Client: The target is the HPt domain-containing protein from Collinsella sp. An2: MSDRRRKPVDRAACEAAGIDVDEVLGRVLGREDVVERLFAAYLHDESVTKLGDALETGDLNAAERAAHALKGVSSNLAMETLSQMAVETLALVRAGDVKGARRLYPTLLDAHGRVVAAIS

The starting nanobody, numbered sequentially, is: EVQLVESGGGLVQPGGSLRLSCAASGVTSSRSLMGWFRQAPGKGREFVATHSRGKTSVRTNYADSVKGRFTISRDNAGNSVYLQMNSLRAEDTAVYYCLFVSSDYGSYLDDKDYWGQGTQVTVSS

Folding the sequences together gives this model.
Amino acid sequence: MSDRRRKPVDRAACEAAGIDVDEVLGRVLGREDVVERLFAAYLHDESVTKLGDALETGDLNAAERAAHALKGVSSNLAMETLSQMAVETLALVRAGDVKGARRLYPTLLDAHGRVVAAIS
Amino acid sequence: EVQLVESGGGLVQPGGSLRLSCAASGVTSSRSLMGWFRQAPGKGREFVATHSRGKTSVRTNYADSVKGRFTISRDNAGNSVYLQMNSLRAEDTAVYYCLFVSSDYGSYLDDKDYWGQGTQVTVSS
Repeated sequence: MSDRRRKPVDRAACEAAGIDVDEVLGRVLGREDVVERLFAAYLHDESVTKLGDALETGDLNAAERAAHALKGVSSNLAMETLSQMAVETLALVRAGDVKGARRLYPTLLDAHGRVVAAIS
Repeated sequence: EVQLVESGGGLVQPGGSLRLSCAASGVTSSRSLMGWFRQAPGKGREFVATHSRGKTSVRTNYADSVKGRFTISRDNAGNSVYLQMNSLRAEDTAVYYCLFVSSDYGSYLDDKDYWGQGTQVTVSS
């Protein structure tokens, strides 16, 4: 198989991980090859890691940037569960509630891990 | 433009109950977070509860200090969120603010948090 090939979309795994496959396919006019490339790009996204680092150090500006980036990428890829948590985290960070954001982070990290497993 | 109207605040004795309501207008988004934050005098704003609605999923979160006593719910037919507050304590005294955040893909509302003007809850013996 070519090194440029991406994992075919596993609809059942993706939906179990909170990805709305029909929605992301709809955005790319049914082009499954485009979805595969976008999912492959997500595997290199650093937003979740940067968020965790920012929350650990209490850097609210960095946490806001990371949560906002995660909201954007997860929403664009119809990663609905992860997107909801990104929005929740962003709201907490903007309100200055770093304890609340830290409390949510383990659950967000788990959702991220499920997405990664489904699209890897 | 999104507008939020809170109601249901008031004066109550410890152990009592109140139900807060927040109605959002000007909303066309099917995906959004609504919730409640509070601010006591001399303190920063504090998270209370959120209700996050996706296309097919709902998530709720609560601050540790209110778990088991407060319940957030949301009216599917309208963009209203509710906070049932039971077993109220003096430390729950605060102005309670409703929050709305759109989470729709590509929405121009993605970067803006909408806040209500607040409703006072006073728990006093």

Consultant: All structures and effects here are computed predictions, with no experimental confirmation.

Client: I'm tempted to drop the S57K, L99R variant from the panel. Would that mean missing a better binder?

Consultant: No, predicted binding falls sharply. The binder's Ser57 in CDR2 hydrogen-bonds to target Gln84, while Leu99 in CDR3 grazes target Ala91. With both replaced by long, positive side chains, no reliable pose emerges, so neither can be singled out.

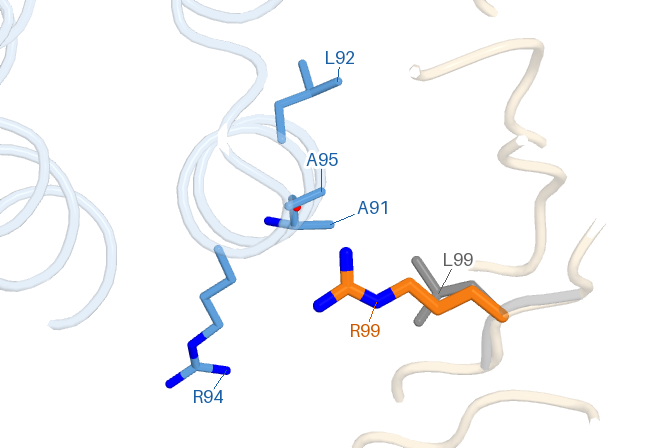
L99R overlaid on the parent's pose near target Ala91, Leu92 and Arg94, with the old side chain gray, the new orange and target residues blue. Each close-up shows one of several predicted models, with close polar atoms joined by dashes; the text counts only contacts that most of the models share.

Client: How would binding shift with R31K and T56K?

Consultant: It would probably strengthen. In CDR2, Thr56 has no stable contact, whereas Lys56 forms salt bridges with target Glu15 and Asp20 and a backbone hydrogen bond to Glu80. In CDR1, Lys31 keeps arginine's bridge to target Glu23, loses the one to Glu80 and sits near positive Arg27. The added charge pairing plausibly helps, though neither mutation is isolated. This variant becomes the parent.

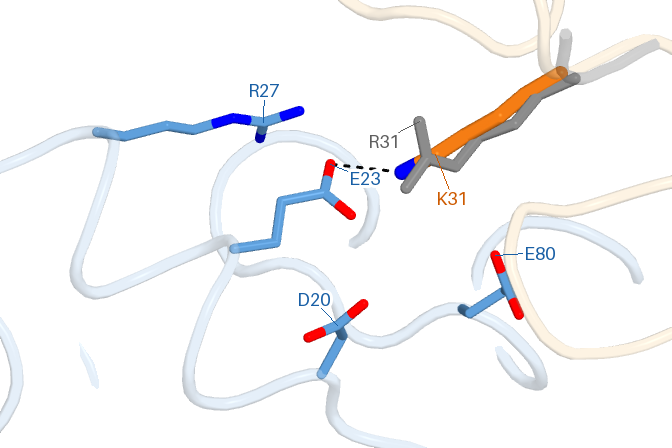
R31K beside target Glu23, Arg27 and Glu80.

Client: Are G54L, D111S and D113Q together expected to increase affinity?

Consultant: No, a large decrease is expected. Leu54 in CDR2 rests against target Gln84, but the CDR3 mutations remove both aspartates' salt bridges to target Arg94, plus Asp111's links to His68 and Lys71. The pose also shifts. Lost charge pairing or added bulk at 54 could be responsible.

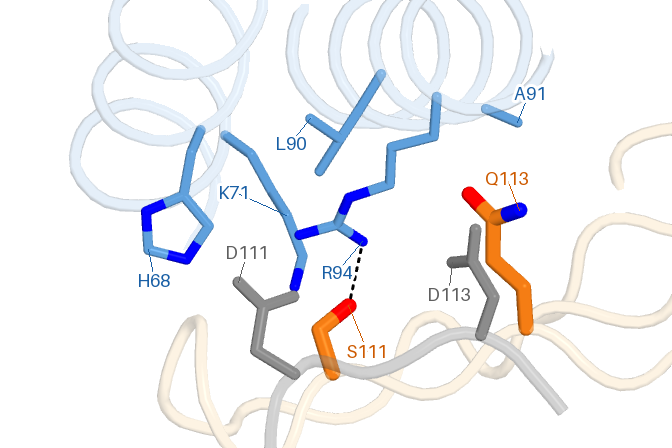
D111S and D113Q near target His68, Lys71 and Arg94.

Client: What are K31R, S57T and S103M likely to do?

Consultant: Likely nothing much. Arg31 regains target Glu80, and Met103 in CDR3 touches Gln84 as well as Val87. However, Thr57 keeps only its backbone bond to target Gln84, and the binder's Lys56 loses Asp20 and Glu80. Gains and losses may cancel, and the parent stays.

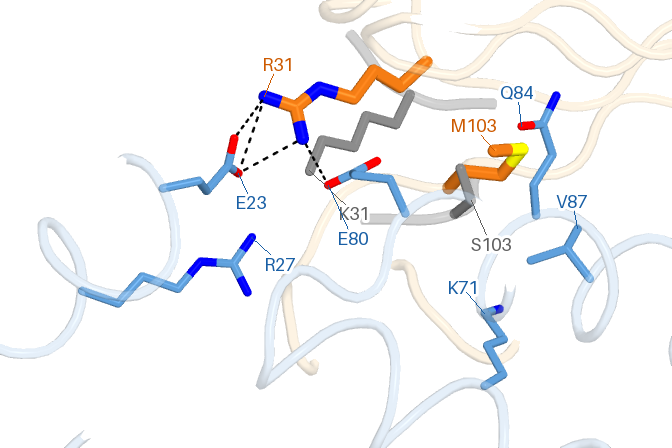
K31R and S103M with target Glu23, Glu80, Gln84 and Val87.

Client: Claim: the L33Q variant and the parent bind about equally. True or false?

Consultant: False; the variant is predicted to bind far worse. Either side chain at this CDR1 position lies against target Val87 and Glu88, and the binder's Ser57 loses just a backbone bond to Glu80. The contacts hardly explain the drop, but a polar amide may be a poor cover for hydrophobic Val87.

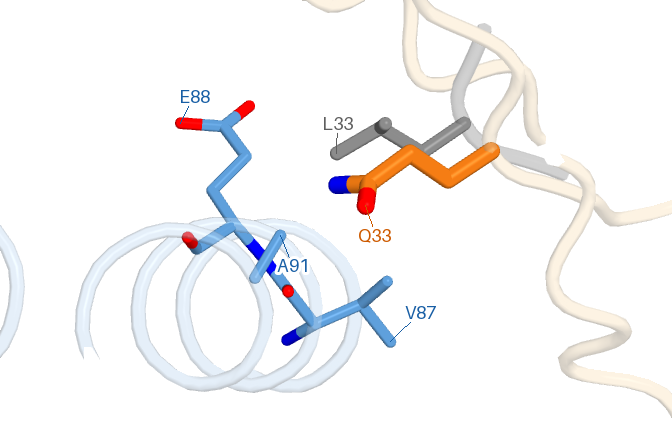
L33Q against target Val87 and Glu88.

Client: Classify R59Y with S103G: enhancing, neutral or detrimental?

Consultant: Detrimental, in the prediction. Arg59 in CDR2 lies along target Gln84 and Met85 and forms a salt bridge with Glu88; tyrosine keeps only Met85. Gly103 gives up serine's packing on target Val87, so either mutation could contribute.

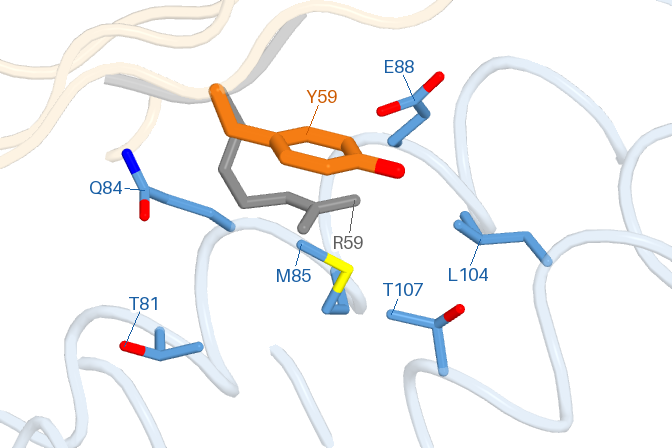
R59Y near target Gln84, Met85 and Glu88.

Client: Would leaving out R59K mean missing a better binder?

Consultant: No, modelled binding declines steeply. Lysine keeps the charge but makes no bridge to target Glu88 and only brushes Gln84 and Met85. The binder's Ser57 also loses backbone bonds to Glu80 and Gln84. Positive charge alone appears insufficient here.

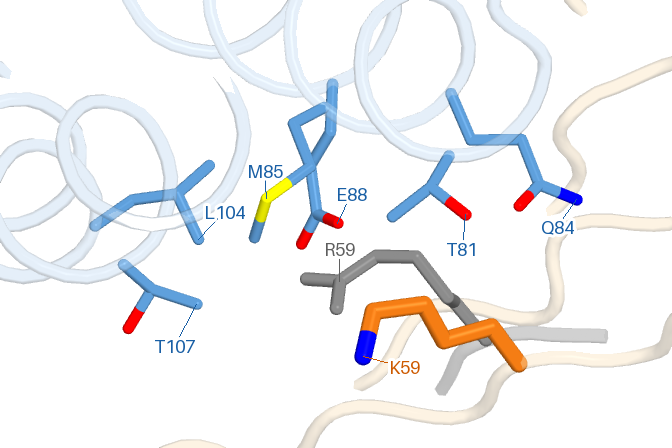
R59K near target Gln84, Met85 and Glu88.

Client: How would binding shift with R59V?

Consultant: It would likely weaken. Valine cannot pair with target Glu88 and scarcely reaches Gln84 or Met85. The binder's Thr50 picks up a hydrogen bond to Glu88 as Ser52 loses one, which apparently fails to compensate.

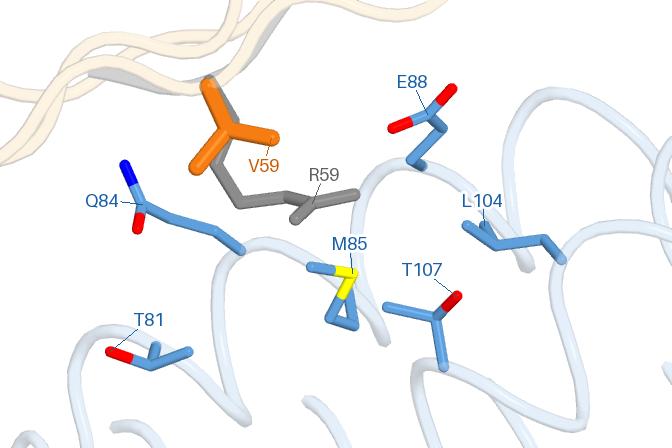
R59V near target Gln84, Met85 and Glu88.

Client: Is R59I with Y105L expected to increase affinity?

Consultant: No; little change is expected, so the parent stays. Ile59 loses the salt bridge but still packs against target Gln84, and Leu105 in CDR3 preserves tyrosine's contacts with Ser75 and Asn76. The bridge thus seems dispensable in this pairing. Packing on Gln84 may matter more, though Leu105 could be masking a cost.

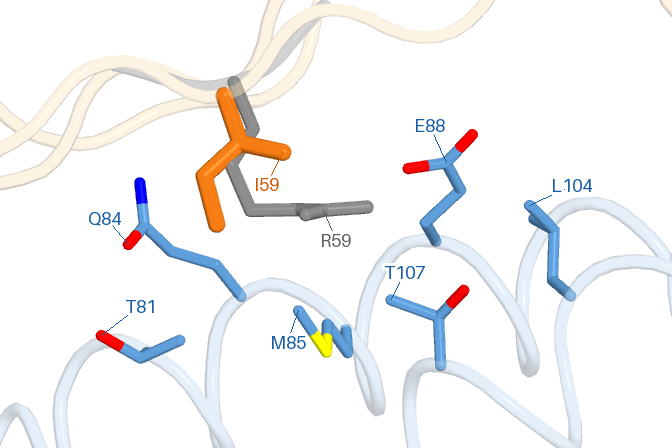
R59I near target Gln84, Met85 and Glu88.

Client: What are R59G, S102Y and D113S likely to do?

Consultant: Likely diminish binding greatly. Gly59 retains none of arginine's contacts. In CDR3, Tyr102 loses serine's backbone bond to target Lys71, and Ser113 loses the bridge to Arg94. The blame cannot be divided among them.

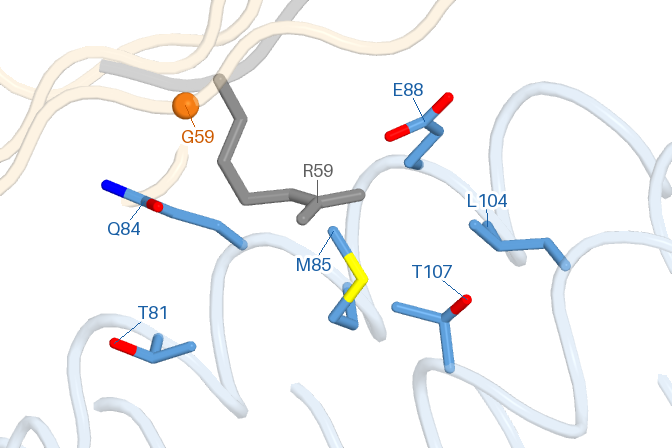
R59G near target Gln84, Met85 and Glu88.

Client: Claim: the S103D variant and the parent bind about equally. True or false?

Consultant: False; the variant is predicted to bind better. Ser103 simply rests on target Val87. Aspartate keeps that contact, packs against and hydrogen-bonds to Ser83, and adds a backbone bond to Ser75. Its carboxylate is a good acceptor for a serine hydroxyl, which may explain the gain. This is the new parent.

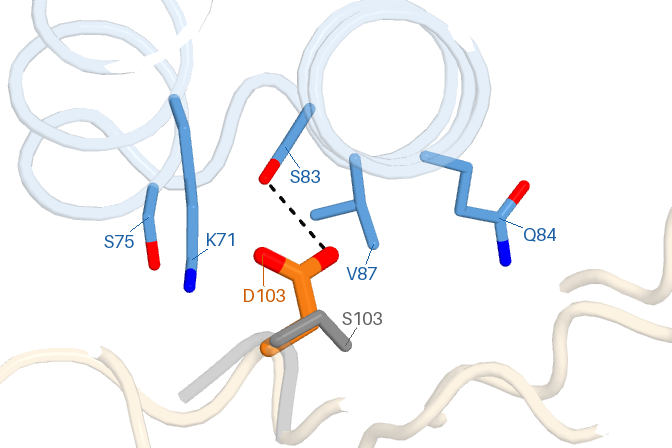
S103D among target Ser75, Ser83 and Val87.

Client: Classify S52I with Y105R: enhancing, neutral or detrimental?

Consultant: Strongly detrimental, as modelled. Ile52 in CDR2 cannot make serine's hydrogen bond to target Glu88. Tyr105 packs against target Arg27, Ser75 and Asn76, whereas arginine loses that packing and brings like charge near Arg27. Both changes plausibly hurt.

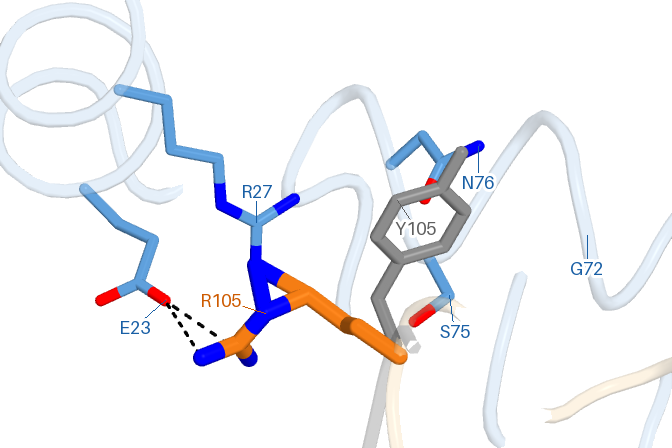
Y105R near target Arg27, Ser75 and Asn76.

Client: I'm tempted to drop the K55R, S57H, Y108W variant. Would I miss a better binder?

Consultant: Yes, keep it; predicted binding improves. In CDR2, Arg55 trades lysine's bridge to target Glu23 for one to Asp20. His57 keeps most of serine's hydrogen bonding while packing against target Gly18, Glu80 and Thr81. In CDR3, where Tyr108 has no lasting contact, tryptophan lies on target Gly72 and bonds to His68 through the backbone. Broader coverage may be the benefit, and all three carry forward.

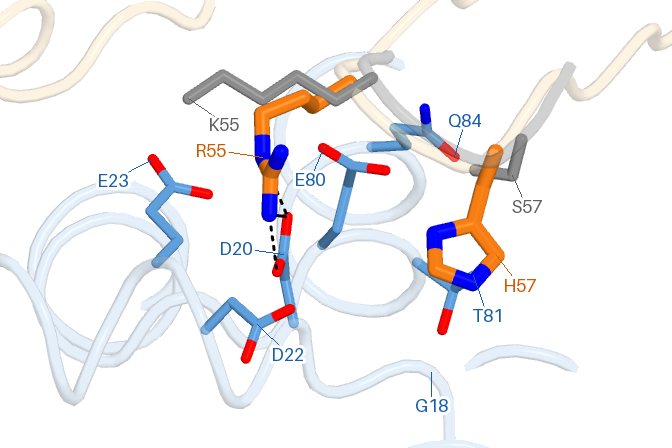
S57H and K55R near target Gly18, Asp20, Glu80 and Thr81.

Client: How would binding shift with S52E and H57F?

Consultant: It would likely weaken drastically, with no dependable pose. Glu52 would put negative charge where serine bonds to target Glu88, and Phe57 lacks histidine's ring nitrogens for bonding to Glu80. Without a pose, both explanations are conjecture.

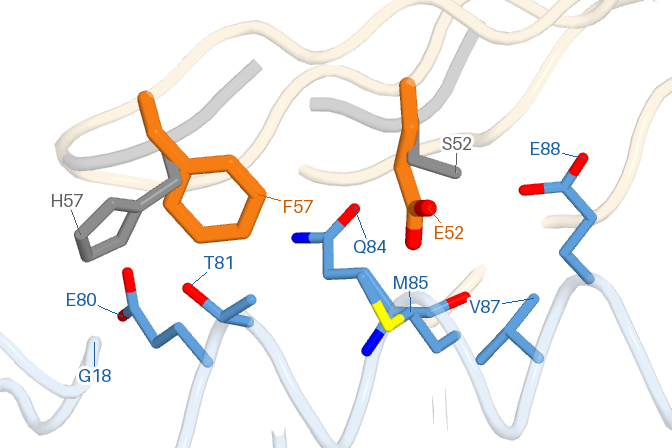
H57F and S52E near target Glu80, Gln84 and Glu88.

Client: Is D103N expected to increase affinity?

Consultant: No; essentially no change is expected. Asparagine keeps the hydrogen bond to target Ser83 and the packing on Val87, suggesting that shape and hydrogen bonding matter more than charge. Asp103 stays.

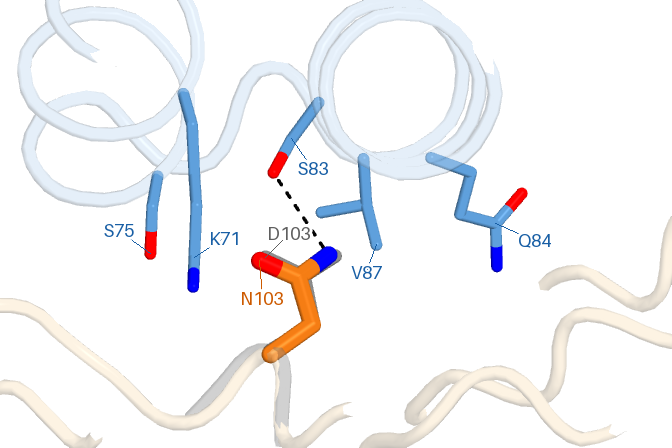
D103N beside target Ser83 and Val87.

Client: What's D111E likely to do?

Consultant: Likely very little. The longer glutamate loses aspartate's packing on target His68 and bridge to Arg94, and the binder's framework Asp64 loses its bridge to target Arg103. The contacts don't explain why this costs so little. Asp111 stays.

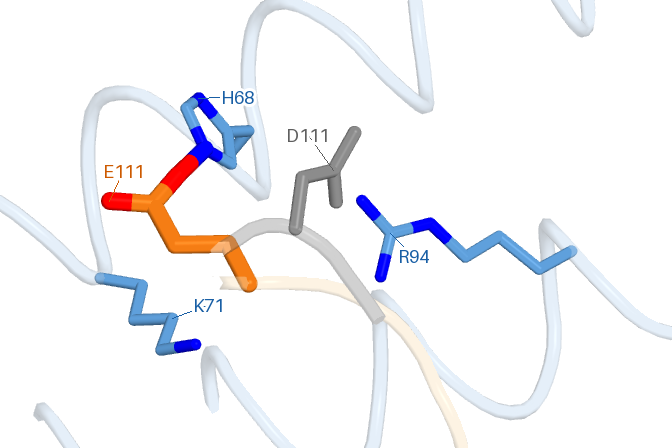
D111E near target His68, Lys71 and Arg94.

Client: Which design comes out best?

Consultant: The one carrying R31K, K55R, T56K, S57H, S103D and Y108W, predicted to bind far better than the start, with a confidently modelled interface: EVQLVESGGGLVQPGGSLRLSCAASGVTSSKSLMGWFRQAPGKGREFVATHSRGRKHVRTNYADSVKGRFTISRDNAGNSVYLQMNSLRAEDTAVYYCLFVSDDYGSWLDDKDYWGQGTQVTVSS

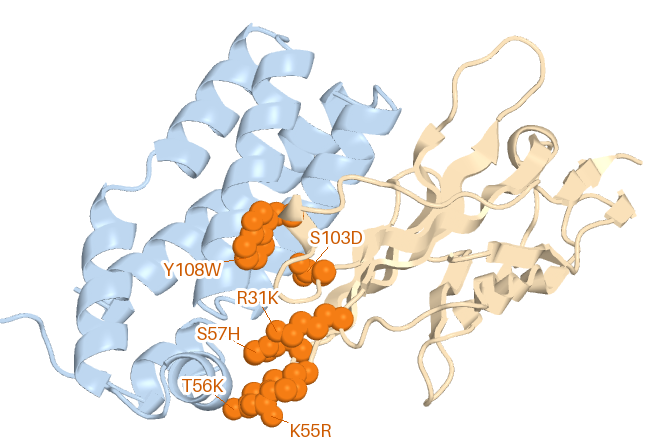
The final complex, with the target pale blue, the binder pale orange and side chains that differ from the start as orange spheres.

Client: What does this target want from a binder?

Consultant: The predictions favor positive side chains at binder positions 31, 55 and 56, facing the acidic patch of Glu15, Asp20, Glu23 and Glu80. Along the target helix from Glu80 to Glu88, they favor hydrophobic leucine at 33, a small hydrogen-bonding serine at 52, histidine at 57, arginine or possibly isoleucine at 59, and aspartate or asparagine at 103. In the rest of CDR3, they favor tyrosine or perhaps leucine at 105, tryptophan at 108, and acidic residues at 111 and 113 near target Arg94. Many of these preferences rest on combined mutations.

They argue most clearly against glutamine at 33 and lysine or valine at 59. More tentatively, they disfavor positive charge at 105 beside target Arg27, an acidic or hydrophobic residue at 52 beside Glu88, lysine or phenylalanine at 57, arginine at 99, and removing the charge at 113.